Biochemist: Which surface does this 64-residue minibinder cover on its target, a DUF427 domain-containing protein from Burkholderiaceae?

The target sequence is: MSDASTSEQKPGGHTIVIHENSHRVRVIHGGVTMADTQAALTLCETGLPDVVYFPREHVNMARLERSTHSSHCPFKGDASYFHLRTEDGLIENAVWSYEAPFEQVGQIKGYLAFYTSRVDRIDQTS

The starting binder is: PIEYYLEDGLDWPEAIRLFRAHLRRRAARGGRRSRAAAEEIFQNPPEAYEALQRFRRRLRRARQ

Computed backbone of the complex, before any changes:
């Protein structure tokens, strides 16, 4: 006998967890430090890789150019983008930020995240 | 932790798993650039959600 016929199941949820990341995290490209912080946030999301979000004041903003590109995440809100300036030109839309995230993820408001494929590396050291 | 539920009724963890499998299958049919593009989506960029939403809508239509 099964009681499954009496249950009403809601669809499974999408889970986001944001942790303080006290490690030193750096973004390096072309021998240039693009970001360097000990105050990053790590956003962990169901079924997706962790993403490091950098406080804006610890990012080399002189190397960033605001993009007109945008996108929408149903869990976080509208993302804005920046190009990364290098000796060889712009790496388009290499950086994103949620300038007005939904309340539930307000911790990442104004923080910056980098495409790991569009920079040389992101280092994390203790 | 923060849990989210959306109106469309599809389990988001399952949808993400199916989407990743779908992208891997497409990458296997394509060349190096197709594989690179698919792998970039797995980096959890914000653009991936728009693609995932389109994929989820396709799954819902296929079930009708």
């Amino acid at each position: 006998m099964s009681d499954a016929s009496t249950s009403e199941q809601k669809p499974g949820g999408h889970t986001i967890v944001i942790h303080e990341n006290s490690h030193r995290v750096r973004v390096i490209h072309g021998g240039v430090t693009m970001a360097d912080t000990q105050a990053a946030l790590t956003l962990c999301e169901t079924g997706l890789p962790d993403v490091v979000y950098f406080p804006r004041e610890h990012v080399n903003m002189a190397r960033l150019e605001r993009s007109t590109h945008s996108s929408h995440c149903p869990f976080k809100g509208d993302a804005s983008y920046f190009h990364l300036r290098t000796e060889d030109g712009l790496i388009e839309n290499a950086v994103w930020s949620y300038e007005a995230p939904f309340e539930q993820v307000g911790q990442i408001k104004g923080y910056l995240a980098f495409y790991t494929s569009r920079v040389d590396r992101i280092d994390q050291t203790s | 932790p923060i849990e989210y539920y959306l109106e469309d009724g599809l389990d988001w963890p399952e949808a993400i798993r199916l989407f990743r499998a779908h992208l891997r299958r497409r990458a296997a049919r394509g060349g190096r650039r197709s594989r690179a593009a698919a792998e970039e989506i797995f980096q959890n960029p914000p653009e991936a959600y728009e693609a995932l939403q389109r994929f989820r809508r396709r799954l819902r239509r296929a079930r009708q």

Structural biologist: It covers a patch of loops and strands rich in aromatic and polar side chains. The binder's first two helices lie by target His14 and Phe75, its third meets Tyr115, Ser117 and Arg118, and its fourth reaches Glu45, Cys73 and Tyr81. All the structures and binding effects here are predicted, not measured.

Biochemist: What does N44D do, in the loop between the binder's third and fourth helices?

Structural biologist: The mutant underperforms the starting design in silico, so Asn44 stays. That residue hydrogen-bonds to target Glu45 and the Pro49 backbone while resting against Leu48 and Val51. With aspartate, no reliable binding arrangement emerges. A plausible reason is that its side chain cannot donate hydrogen bonds and brings a negative charge near target Glu45.

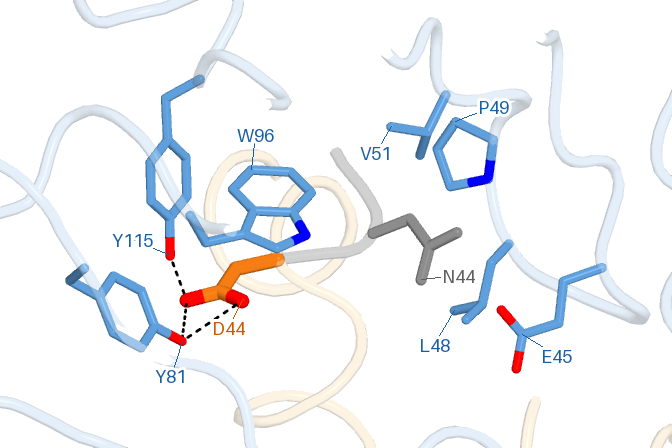
N44D near target Glu45, Leu48, Pro49 and Val51, with the old side chain gray, the new one orange and target residues blue. Only one of the repeated predictions is pictured each time, with dashes for its possible hydrogen bonds; some don't hold up in repeat predictions, and the text doesn't count them.

Biochemist: And P46L, early in the fourth helix?

Structural biologist: Predicted binding is far weaker, and the starting design is kept. Binder Pro46 nestles among target Ala79, Tyr81, Trp96 and Tyr98, whereas the leucine mutant cannot be placed with confidence. Leucine probably projects too far for this aromatic nook.

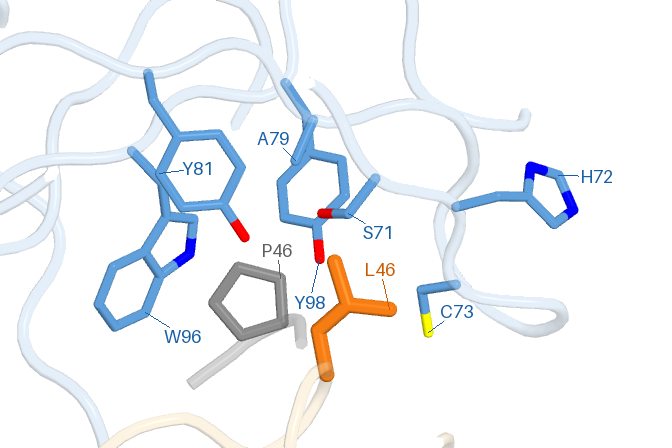
P46L beside target Ala79, Tyr81, Trp96 and Tyr98.

Biochemist: What about P46A together with A38V in the third helix?

Structural biologist: This pair outperforms the start by a wide margin in silico and becomes the best design so far. Binder position 38 makes no lasting target contact with either side chain. Ala46 trades proline's contacts for target Cys73, and the binder shifts. Its Asn44 gains a hydrogen bond to target Tyr81 and contact with Trp96, and its Pro13 reaches target His14, though its Tyr4 and Trp12 lose some packing. A smaller residue at 46 may allow better seating, but neither mutation is tested alone.

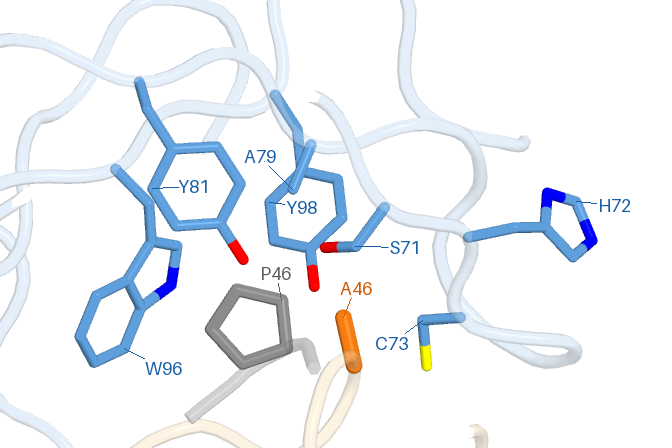
P46A with target Cys73, Tyr81, Trp96 and Tyr98.

Biochemist: With both carried forward, how does Y49M in the fourth helix fare?

Structural biologist: It underperforms heavily in silico and is dropped. Binder Tyr49 hydrogen-bonds to target His14 and Glu45, and lies against Glu45, Leu48, Cys73, Pro74 and Phe75. Methionine retains only the Cys73, Pro74 and Phe75 contacts, and new ones near the binder's N-terminus do not compensate. The site seems to favor a ring with a polar tip.

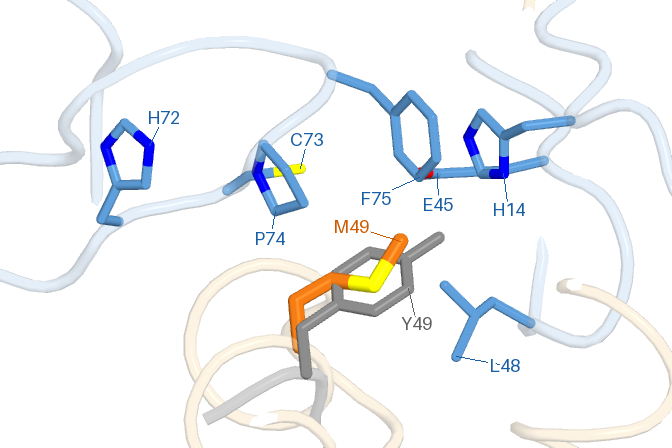
Y49M among target His14, Glu45, Leu48, Pro74 and Phe75.

Biochemist: What happens with W12Y in the second helix plus A46Y?

Structural biologist: Predicted binding is much weaker, so the pair is set aside. Binder Trp12 touches target Phe75 and binder Ala46 touches target Cys73, but the mutant has no dependable pose. Crowding at 46 would agree with the leucine result, although this pair alone cannot assign the blame.

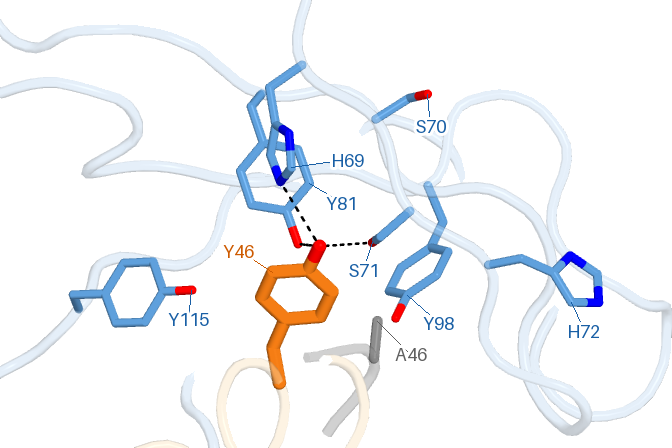
A46Y near target His69, Ser71, His72 and Tyr81.

Biochemist: Does E47V, also in the fourth helix, change anything?

Structural biologist: Predicted binding is about the same, and Glu47 is retained. The glutamate hydrogen-bonds to target His69 and Tyr81, while valine only grazes Tyr115. Binder Glu50 also lets go of target Ser71 and His72. The contacts do not explain why these losses cost so little.

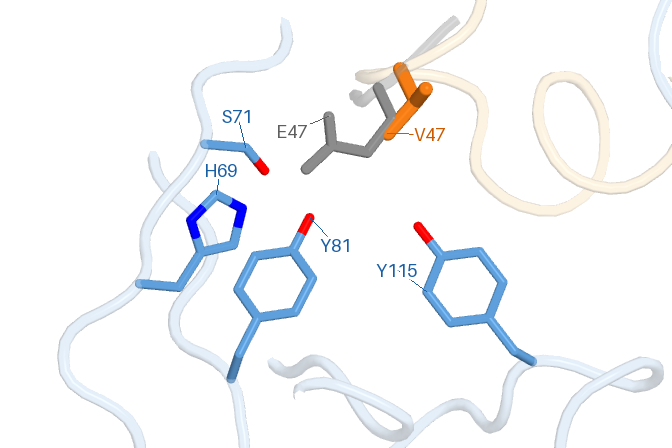
E47V with target His69, Ser71, Tyr81 and Tyr115.

Biochemist: And Q43V, at the end of the third helix?

Structural biologist: That mutant underperforms in silico, so Gln43 stays. The glutamine hydrogen-bonds to both the backbone and side chains of target Thr116 and Ser117, and leans on Tyr115. Valine preserves the Tyr115 contact but has no amide for those bonds, which likely explains the decline.

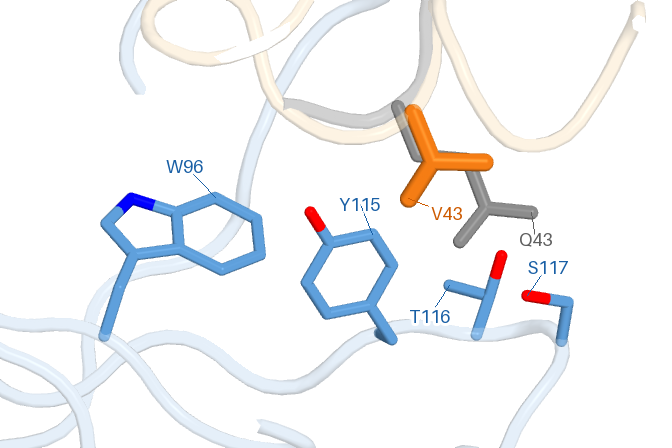
Q43V beside target Tyr115, Thr116 and Ser117.

Biochemist: What about L10Q, in the loop between the first two helices?

Structural biologist: It performs on a par with the best design so far in silico and is not adopted. Neither leucine nor glutamine makes persistent contact with the target here, which may be why a polar replacement is tolerated.

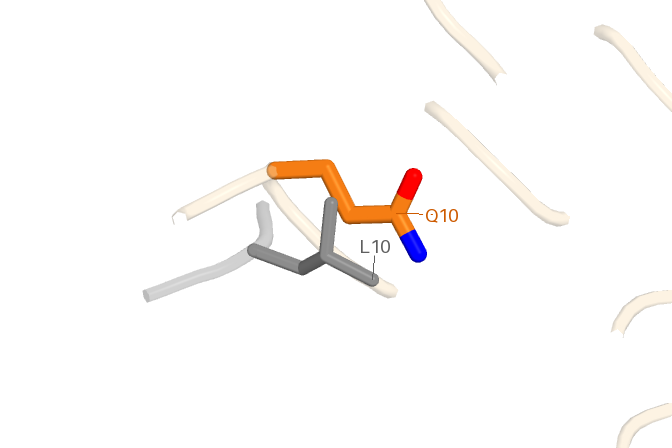
L10Q, with no target residue close enough to be drawn.

Biochemist: Suppose P13H in the second helix comes with P45Y at the start of the fourth?

Structural biologist: Predicted binding is far weaker, and both prolines remain. At binder position 13, histidine keeps target Thr46 but exchanges His14 for Gly12. Binder Pro45 touches target Leu48, whereas tyrosine also spreads over His14, Glu45, Cys73, Pro74 and Phe75. That is the site used by binder Tyr49, which loses its hydrogen bond to target His14. The tyrosines may compete, though the histidine could also contribute. More contact need not mean a better fit.

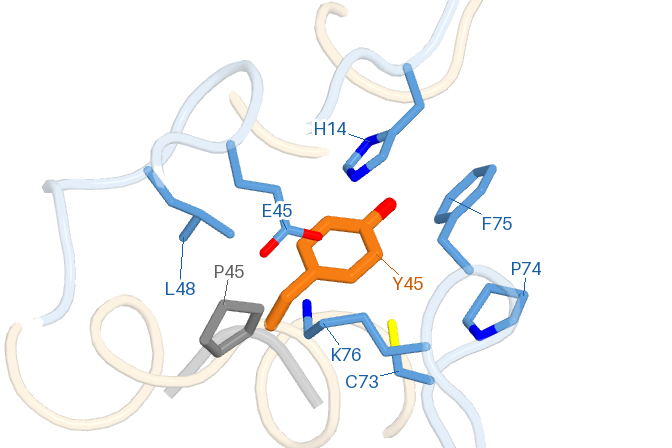
P45Y among target His14, Glu45, Leu48, Cys73 and Phe75.

Biochemist: How does P45L do on its own?

Structural biologist: It underperforms by a large margin in silico and is discarded. Where binder Pro45 sits against target Leu48, the leucine mutant finds no convincing placement. Leucine is hydrophobic too, so proline's compact shape or its rigid backbone, well suited to starting a helix, is probably what matters.

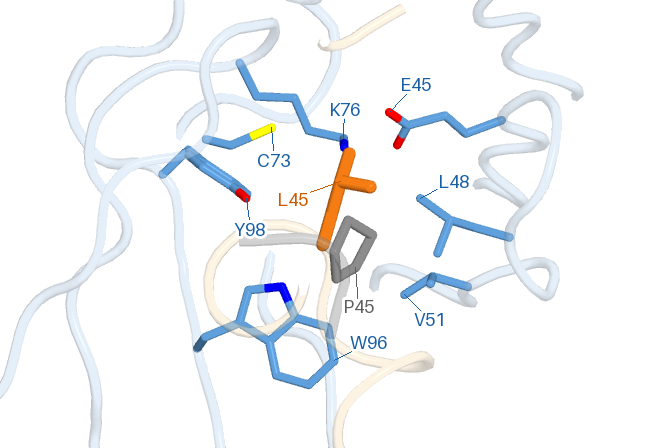
P45L laid onto the earlier design's pose, near target Glu45, Leu48, Val51 and Trp96.

Biochemist: What comes of E40G in the third helix with E50D in the fourth?

Structural biologist: Much weaker predicted binding, so neither is kept. Binder Glu40 forms a salt bridge with target Arg118, hydrogen-bonds to Ser117 and lies along Tyr115. Glycine merely brushes Tyr115, and it also tends to destabilize helices. At binder position 50, the shorter aspartate still touches target Ser71 but loses the bond to the His72 backbone. Either mutation could be responsible.

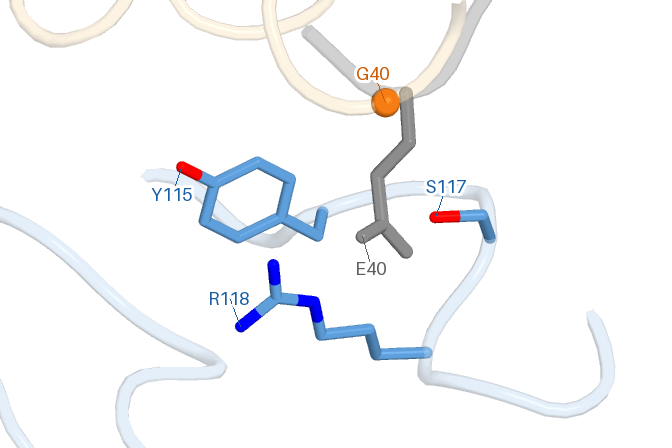
E40G facing target Tyr115, Ser117 and Arg118.

Biochemist: And P45A combined with E47V?

Structural biologist: This mutant greatly underperforms in silico and is rejected. It yields no trustworthy pose, so the fate of the old contacts with target Leu48, His69 and Tyr81 is unclear. Since E47V alone changes little, losing binder Pro45 is the likelier cause, suggesting that small size is not enough there.

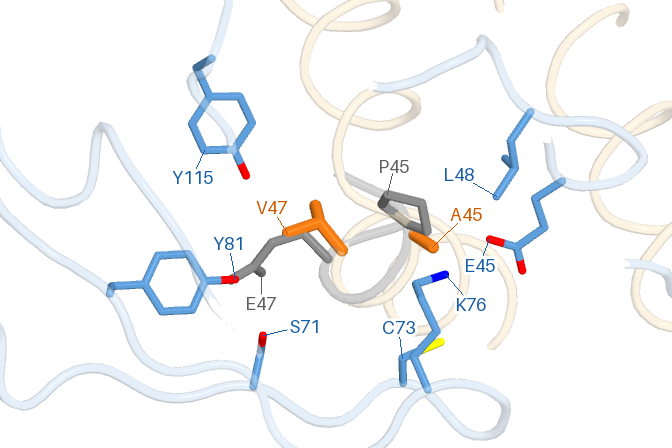
P45A and E47V with target Leu48, Ser71, Tyr81 and Tyr115.

Biochemist: What about E40H with P45F?

Structural biologist: Predicted binding is far weaker, leaving the best design so far unchanged. The mutations remove the binder's acid facing target Arg118 and its proline against target Leu48, and the modelled complex is too uncertain to read. Both losses plausibly hurt, but their effects cannot be separated.

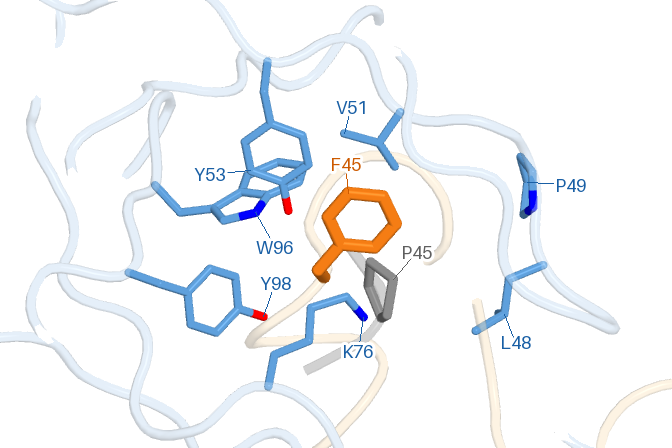
P45F laid onto the earlier design's pose, near target Leu48, Pro49, Val51 and Trp96.

Biochemist: How does Y49W compare?

Structural biologist: Tryptophan underperforms tyrosine in silico, so binder Tyr49 stays. The larger ring still meets target Pro74 and Phe75, but gives up Leu48, Cys73 and the hydrogen bonds to His14 and Glu45. Taken with methionine, this suggests that an aromatic ring helps, while tyrosine's shape and hydroxyl complete the fit.

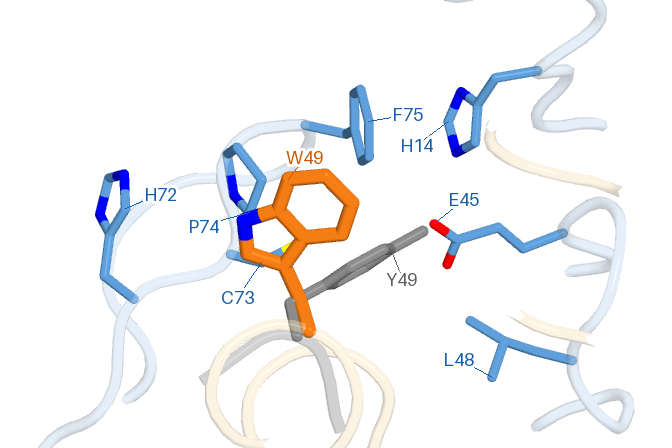
Y49W among target His14, Glu45, Pro74 and Phe75.

Biochemist: And P45V alongside E50F?

Structural biologist: The pair gives much weaker predicted binding and is dropped. No credible arrangement replaces the one in which binder Pro45 meets target Leu48 and binder Glu50 meets target Ser71 and His72. This agrees with the other Pro45 replacements, although phenylalanine's inability to make glutamate's hydrogen bond may matter too.

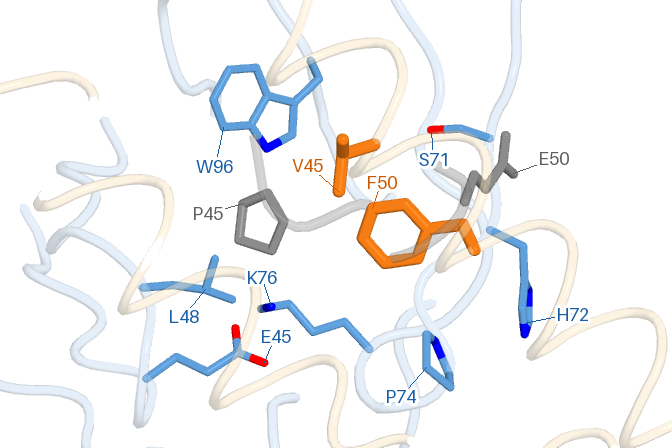
E50F and P45V laid onto the earlier design's pose, near target Leu48, Ser71, His72 and Pro74.

Biochemist: What do E40Y and F42Y do together in the third helix?

Structural biologist: They underperform sharply in silico, and neither is carried forward. Beforehand, binder Glu40 pairs with target Arg118 and binder Phe42 touches target Leu48. Afterward, the binder's position is uncertain. Losing the charge or adding a hydroxyl beside a hydrophobic residue could each be costly.

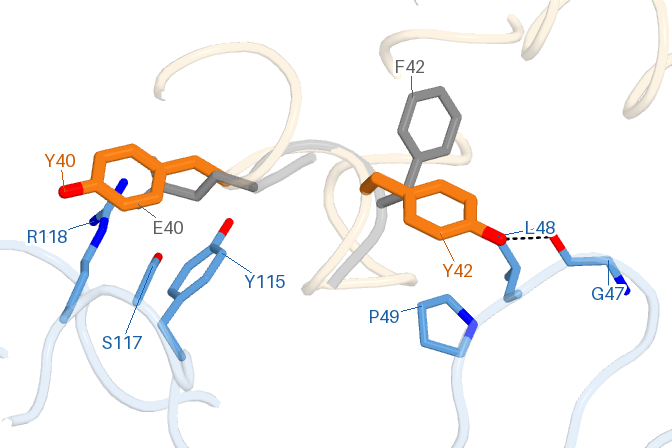
E40Y and F42Y with target Leu48, Pro49, Tyr115 and Arg118.

Biochemist: What does W12Y do by itself?

Structural biologist: Predicted binding is stronger, making this mutant the best design so far. Like tryptophan, binder Tyr12 contacts target Phe75, but it also rests against target Gln9 and hydrogen-bonds to it through its own backbone. The smaller ring may let the target's N-terminal segment settle alongside. This also points to A46Y as the problem in the earlier pair.

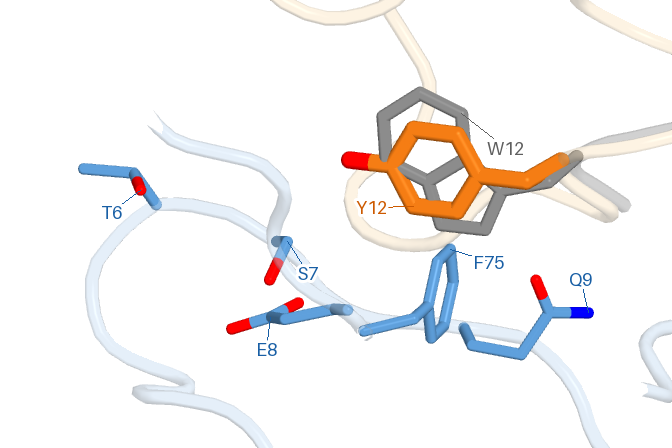
W12Y beside target Glu8, Gln9 and Phe75.

Biochemist: With Tyr12 now in the binder, what about E40D?

Structural biologist: It underperforms by a wide margin in silico, so Glu40 remains. Aspartate keeps the hydrogen bond to target Ser117 and the salt bridge with Arg118, but no longer lies against Tyr115. Binder Glu47 gains packing against target Tyr81. Glutamate's extra methylene seems important, though such a modest contact change only partly explains so large a drop.

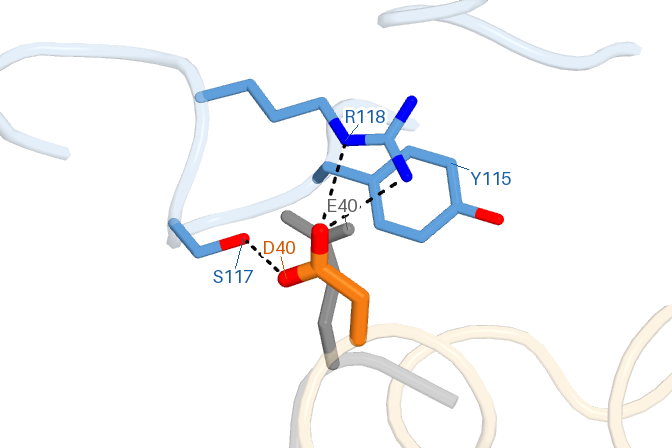
E40D facing target Tyr115, Ser117 and Arg118.

Biochemist: And F42L?

Structural biologist: Predicted binding is far weaker, and Phe42 is kept. In this design the phenylalanine only skims target Leu48 and Pro49. Leucine sits more firmly on Pro49, but the binder shifts. Its Tyr12 gains target His14 and its Arg20 bonds to the target Gly47 backbone, while its Pro13 and Ile16 lose target His14 and Leu48, respectively. Phe42 may mainly support the binder's own shape.

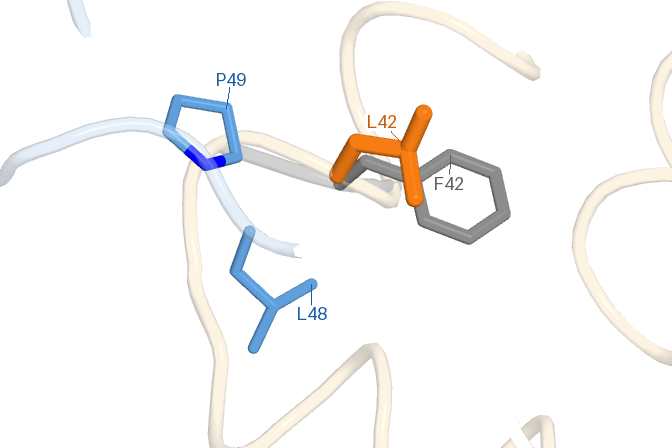
F42L next to target Leu48 and Pro49.

Biochemist: Which design is best overall?

Structural biologist: The one carrying W12Y, A38V and P46A, which far outperforms the start in silico. Its sequence is: PIEYYLEDGLDYPEAIRLFRAHLRRRAARGGRRSRAAVEEIFQNPAEAYEALQRFRRRLRRARQ

Its interface is confidently predicted and takes in the target's N-terminal segment. Binder Glu7 forms a salt bridge with target Lys10, and the backbone of binder Leu10 pairs with that of target Glu8 and Lys10.

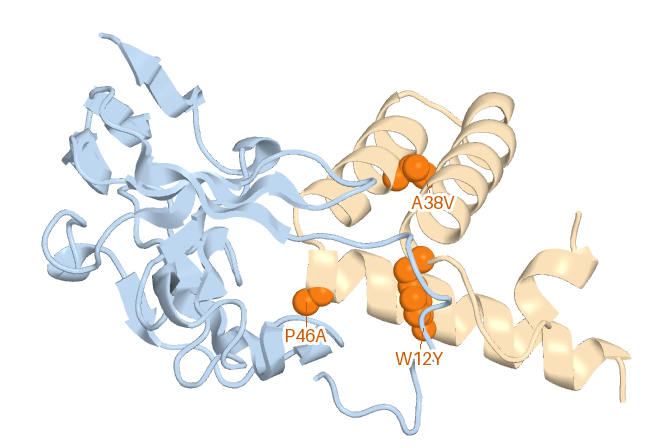
The whole final complex, with the target pale blue, the binder pale orange and the side chains changed by W12Y, A38V and P46A as orange spheres.

Biochemist: So what does this target want from a binder?

Structural biologist: The predictions favor a close fit where the binder's third helix turns into its fourth. Position 40 suits an acid long enough to lie along target Tyr115 while reaching Arg118. Positions 43 and 44 suit neutral amides, with glutamine bonding to target Thr116 and Ser117, and asparagine to Tyr81 and Tyr115. Proline is favored at 45, and a small alanine at 46, though its benefit is seen only alongside Val38. Tyrosine at 49 combines packing with bonds to target His14 and Glu45. Tyrosine is also preferred to tryptophan at 12, and phenylalanine to leucine at 42.

Binder positions 10 and 47 each tolerate the substitution tried. The predictions argue against bulk at 46, replacing Pro45, a negative charge at 44, shortening Glu40, and stripping the hydrogen-bonding groups from 43 or 49.